Q: Which surface of the target, a BolA-like protein, does this nanobody cover?

The target sequence is: MSMNADDLIAFLQTHFPDAFIQAANQGTKFDVRVVDASFEGKRAVQRQQTVYALVNDKIASGDIHALNIQALTPAEWDVQSQG

The starting nanobody is: EVQLLESGGGEVQPGGSLRLSCAASGFTIRYADMSWYRQAPGKQREWVSTILFSGSTEYAESVKGRFTISRDNAKNTLYLQMSSLRAEDTAVYYCAAKVYSQSLSPGLKLEYKEYWGQGTLVTVKP

The two are predicted to dock like this:
Amino acid sequence: MSMNADDLIAFLQTHFPDAFIQAANQGTKFDVRVVDASFEGKRAVQRQQTVYALVNDKIASGDIHALNIQALTPAEWDVQSQG
Amino acid sequence: EVQLLESGGGEVQPGGSLRLSCAASGFTIRYADMSWYRQAPGKQREWVSTILFSGSTEYAESVKGRFTISRDNAKNTLYLQMSSLRAEDTAVYYCAAKVYSQSLSPGLKLEYKEYWGQGTLVTVKP
């Protein structure tokens, strides 16, 4: 059974229990946004590597072929969501 | 089904205090932007205060220093602590929520829906 966006959200939620997580997919191509306080003080590359490390086995299995990640702090989310 | 149920309104003397509550169901308030609005008789609805996803708070100038917005994520409830009440604060107070979808639109665009409560009346005696 192929993985969908809801499956990815549920998986990431277990690793970011307090995060707001959004996702979409077309087949094995995924977009994901993770809003979590743990990203405070981390640069974008560090944040993306954290998420990639969690899904490495899904990339290896082919469940994920392409993954577009936006990793934000809650403060960054407030700025982006307001405009 | 999303619901916002306000309570805590009533009559109070000038200078008095009230705490309004807004119990939310059907969504988790920790992931929403939550607001209070009010509408006095014969006037347009006006914004009072907002608590954003991060916990950051904003207030209308007319209530700054007198009103405090807060939330209890465990009880899924929004609050408005009102103090130093004045006659011009008399209004029906409404809870409102801006609830973001977990489903993304193409290009990581934001999708949200707005919800409103039925209101609770606050009367400050002249």

A: It covers a strand around target F20, the neighboring loop with D18, and a helix bearing W77, D78 and S81. All structures and outcomes here come from computation, not experiment. Numbering runs sequentially along each chain rather than by an antibody scheme.

Q: What does L to I at position 110 do?

A: Binder L110, in CDR3, rests against target W77 and S81. The replacement is predicted to destabilize the complex greatly, so the parent sequence, meaning the best design so far, stays. No reliable binding pose emerges. Isoleucine branches nearer the backbone and may fit poorly here.

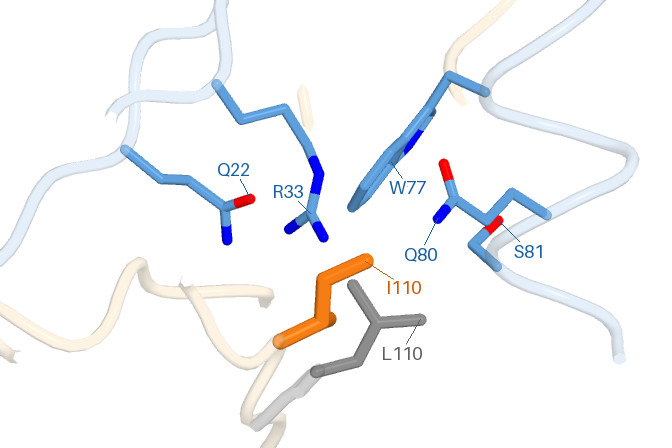
L to I at position 110, overlaid on the parent's pose, with the old side chain gray, the new one orange and target residues, including W77 and S81, blue. Only one of the repeated predictions is pictured each time, with dashes for its possible hydrogen bonds; the discussion ignores those that don't recur across predictions.

Q: And Y to F at position 100?

A: Y100, also in CDR3, touches target F20, W77 and S81. This candidate is predicted to improve binding and becomes the parent sequence. Phenylalanine keeps those contacts, suggesting that this largely aromatic patch suits a ring without a polar hydroxyl.

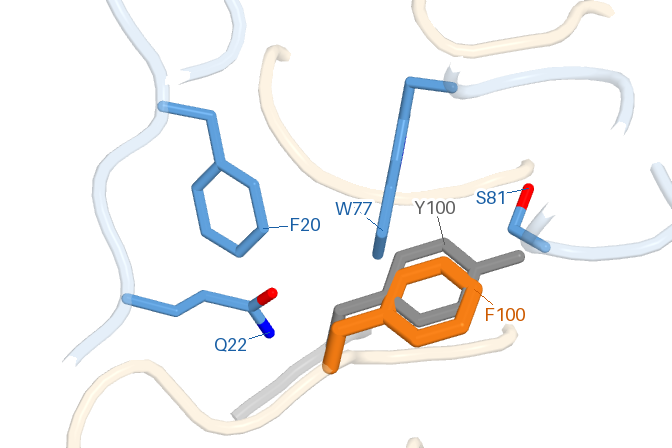
Y to F at position 100, beside target F20, W77 and S81.

Q: What about D to Y at position 33?

A: D33, in CDR1, lies near target D78, which is also negatively charged. The replacement is predicted to stabilize the complex and is carried forward. Tyrosine hydrogen-bonds to target D78 and S81 and leans on Q82, probably turning repulsion into useful contact.

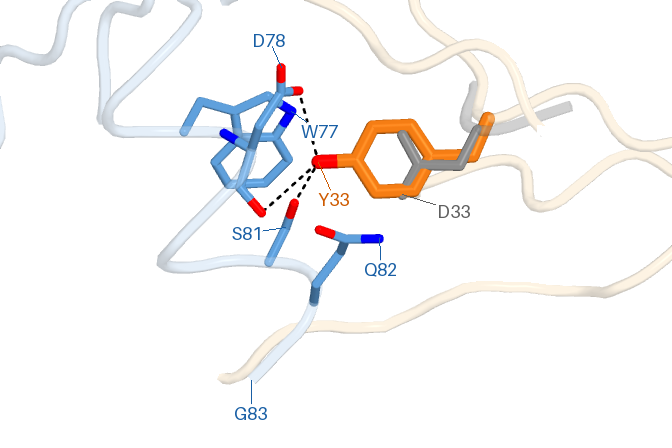
D to Y at position 33, near target D78, S81 and Q82.

Q: How does L to K at position 52 fare with Q to L at position 102?

A: L52, in CDR2, touches target D78 and Q82. Q102, in CDR3, rests on target F20 and hydrogen-bonds to the backbones of I21 and A23. The pair is predicted to impair binding severely and is dropped. K52 loses target Q82, and L102 loses the I21 bond. This candidate cannot separate their effects.

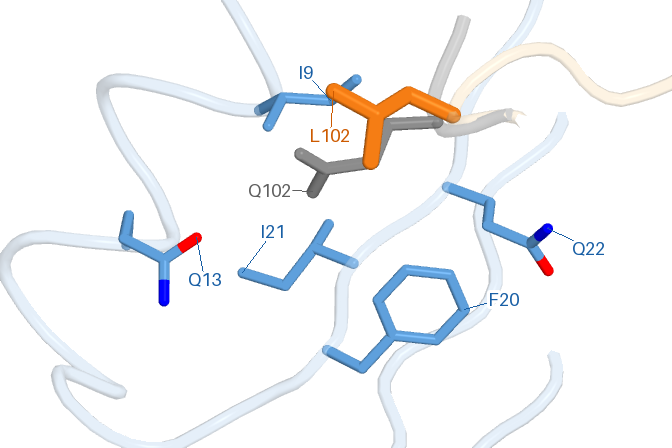
Q to L at position 102, near target F20 and I21.

Q: Suppose Q to L at position 102 comes with Y to P at position 112?

A: Q102 holds the target strand as before, while Y112, in CDR3, has no lasting target contact. Strong destabilization is predicted, so the parent sequence stands. The bond to target I21 disappears, and binder F100 loses contact with target F20. Either replacement could contribute.

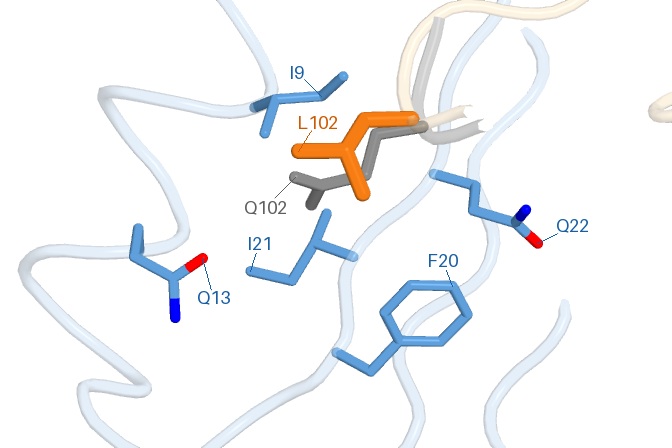
Q to L at position 102, with target F20, I21 and Q22.

Q: And Q to L at position 102 alone?

A: The glutamine starts with its contacts to target F20, I21 and A23. Replacing it is predicted to impair binding greatly, so it stays. Leucine preserves the F20 contact and the backbone bond to A23, but its side chain cannot hydrogen-bond to I21. That missing bond is the likely cost.

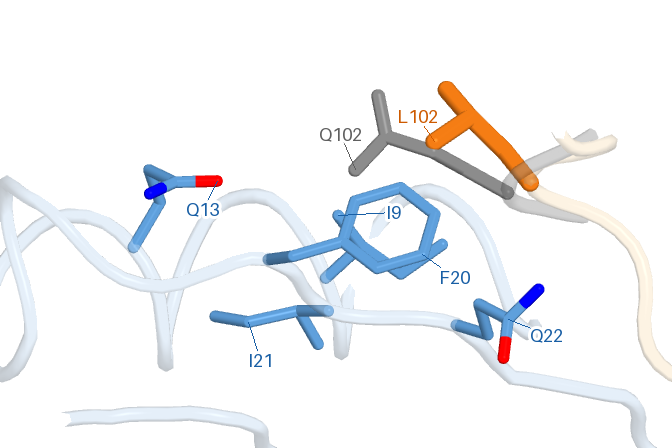
Q to L at position 102, alongside target I9, F20 and I21.

Q: What follows from Y to G at position 33 with S to F at position 105?

A: Y33 engages target D78, S81 and Q82, while S105, in CDR3, only grazes target A24. This candidate is predicted to destabilize the complex sharply and is set aside. Glycine makes no persistent contact, and F105 merely brushes target D31. Losing the tyrosine's bonds is a plausible cause, though it is not isolated.

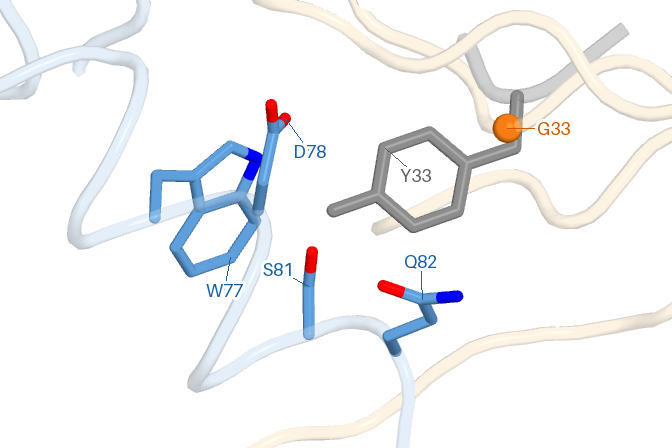
Y to G at position 33, near target D78, S81 and Q82.

Q: What does L to R at position 52 change?

A: L52 lies against target D78 and Q82. Predicted binding is essentially unchanged, and the parent sequence keeps leucine. Arginine touches D78 without forming a salt bridge and gives up Q82, which may be why its positive charge brings no benefit.

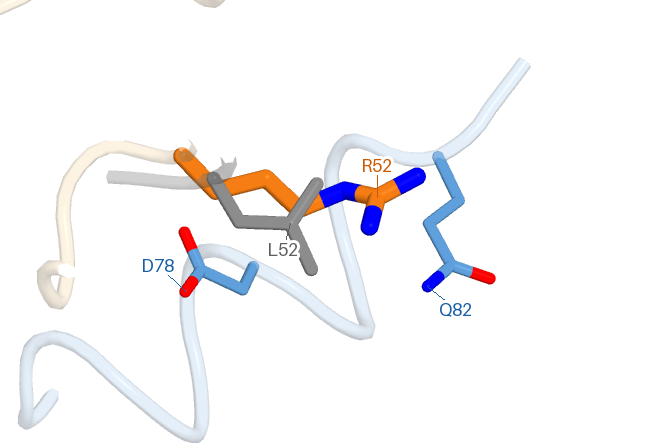
L to R at position 52, beside target D78 and Q82.

Q: How about R to Y at position 30 with S to L at position 105?

A: R30, in CDR1, forms a salt bridge with target D18, and S105 skims target A24. Together the replacements are predicted to impair binding heavily, and neither is kept. Y30 hydrogen-bonds to the D18 backbone but cannot pair with its charge, while L105 finds no steady partner. Binder Q102 also loses contact with target F20, so several causes are possible.

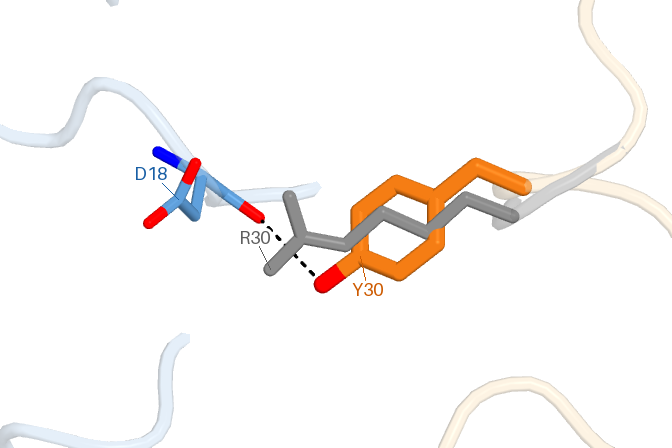
R to Y at position 30, near target D18.

Q: And R to Y at position 30 by itself?

A: R30 both lies against target D18 and pairs with its charge. A large destabilization is predicted, so arginine remains. Tyrosine hardly reaches D18 here, which points to the lost salt bridge and packing as the cause.

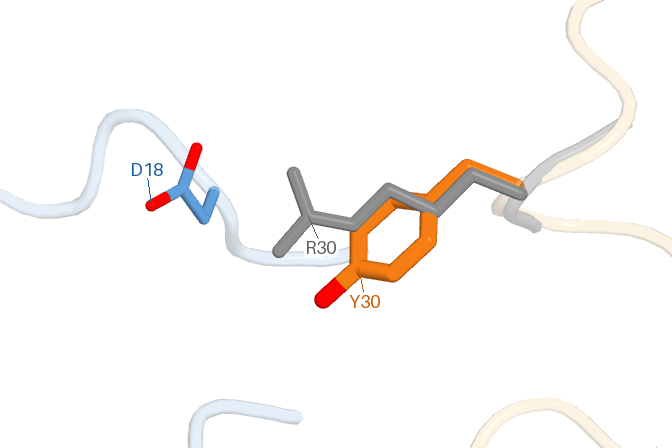
R to Y at position 30, with target D18 drawn.

Q: What happens with F to M at position 53 and L to I at position 108?

A: F53, in CDR2, contacts target F20, V35, P74 and W77, and its backbone bonds to D78. L108, in CDR3, touches target A23, D31, V32 and R33, with a backbone bond to R33. The pair is predicted to improve binding, and both enter the parent sequence. M53 keeps F20, W77 and the D78 bond, while I108 has no steady contact. These reduced contacts do not explain the gain, and neither replacement can take the credit alone.

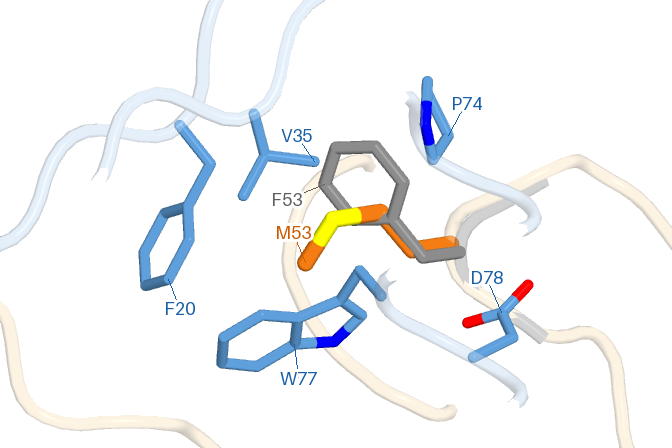
F to M at position 53, among target F20, V35, P74 and W77.

Q: On this parent sequence, what does Q to L at position 102 do?

A: Q102 still meets target F20, I21 and A23. The replacement is predicted to impair binding and is not adopted. Leucine again lacks the bond to the I21 backbone, supporting a role for the glutamine's amide.

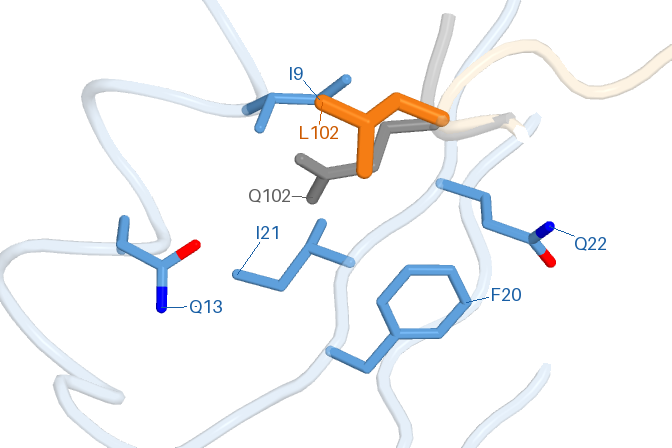
Q to L at position 102, beside target F20 and I21.

Q: What of Y to A at position 31 with F to R at position 100?

A: Y31, in CDR1, covers target D18, A19 and F20 and bonds to the A19 backbone. F100 sits against target F20 and W77. This candidate is predicted to destabilize the complex severely and is discarded. Its pose is too uncertain to assign contacts. Removing both rings probably strips the packing around F20, though their separate shares are unknown.

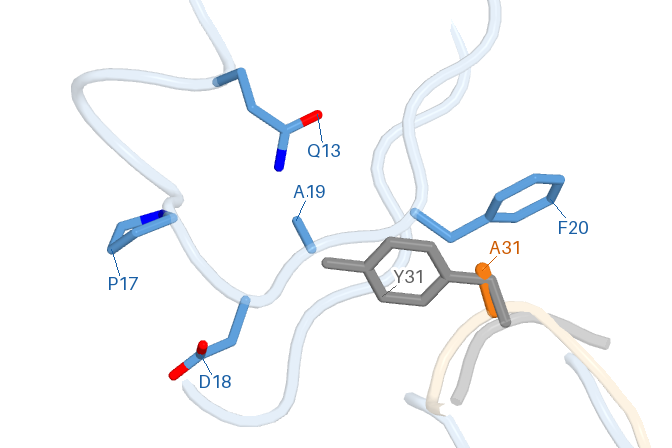
Y to A at position 31, near target D18, A19 and F20.

Q: And Y to P at position 112 on its own?

A: Y112 makes no sustained contact with the target. Proline is predicted to impair binding, so tyrosine stays. P112 has no steady contact either, but binder L110 loses its hold on target S81. Proline restricts the backbone and may act indirectly by reshaping CDR3.

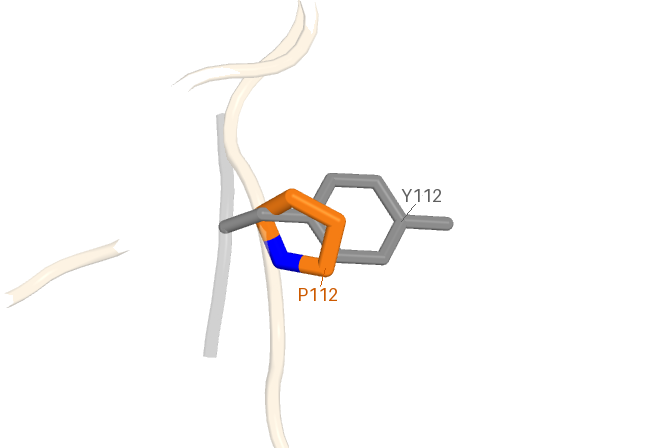
Y to P at position 112, with no target residue close enough to draw.

Q: How does L to R at position 52 fare with M to F at position 53?

A: L52 touches target D78 and Q82, while M53 meets F20 and W77 and bonds to D78 through its backbone. The prediction is greatly impaired binding, leaving the parent sequence unchanged. R52 trades target Q82 for G83, bonding to its backbone, and F53 regains V35 and P74. The contacts do not explain the loss. Since arginine alone is neutral in the earlier parent, the cause may be phenylalanine in this setting or the combination.

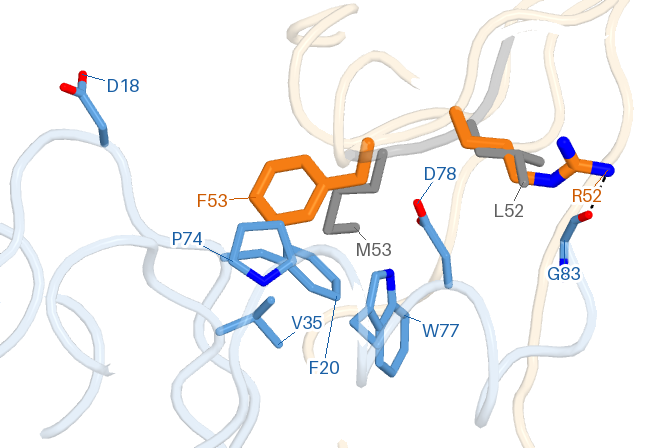
L to R at position 52 and M to F at position 53, with target F20, W77, D78 and G83.

Q: What about L to D at position 52 with S to D at position 54?

A: L52 rests on target D78 and Q82. S54, in CDR2, touches target P74 and A75 and hydrogen-bonds to D78 through both backbone and side chain. The pair is predicted to destabilize the complex greatly and is not kept. No dependable pose results, plausibly because the added negative charges repel D78.

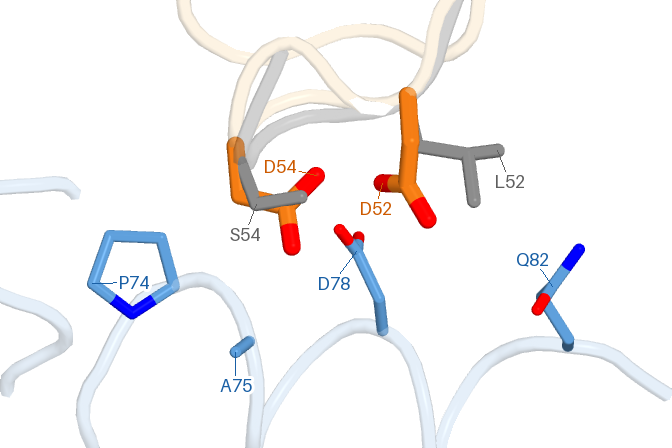
L to D at position 52 and S to D at position 54, overlaid on the parent's pose near target P74, A75, D78 and Q82.

Q: Which design comes out best?

A: It carries Y to F at position 100, D to Y at position 33, F to M at position 53 and L to I at position 108. Together they are predicted to improve binding greatly over the start, with a confidently modelled interface.

Its sequence is: EVQLLESGGGEVQPGGSLRLSCAASGFTIRYAYMSWYRQAPGKQREWVSTILMSGSTEYAESVKGRFTISRDNAKNTLYLQMSSLRAEDTAVYYCAAKVFSQSLSPGIKLEYKEYWGQGTLVTVKP

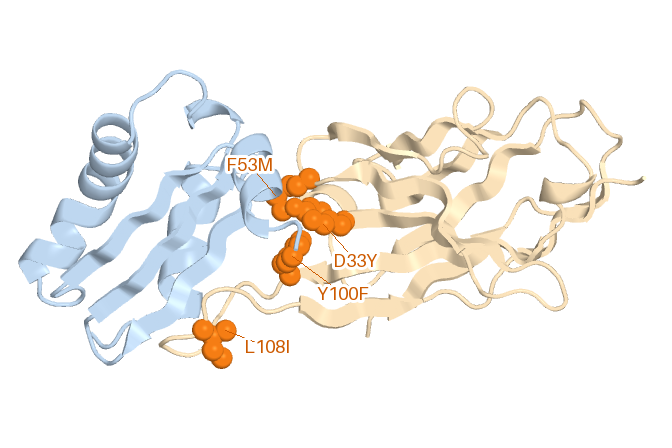
The whole final complex, with the target pale blue, the binder pale orange and side chains that differ from the start as orange spheres.

Q: What does this target want from a binder?

A: The predictions favor hydrophobic packing around target F20 and W77, supplied by binder Y31, M53, F100 and L110, although M53 is supported only together with I108. Around that patch they favor matched polar partners: a positive R30 for target D18, the amide of Q102 for the target's I21 backbone, and the hydroxyls of Y33 and S54 for target D78.

They disfavor acidic side chains near target D78 and, in the binder, tyrosine at 30, leucine at 102, isoleucine at 110, proline at 112, and removal of both rings at 31 and 100.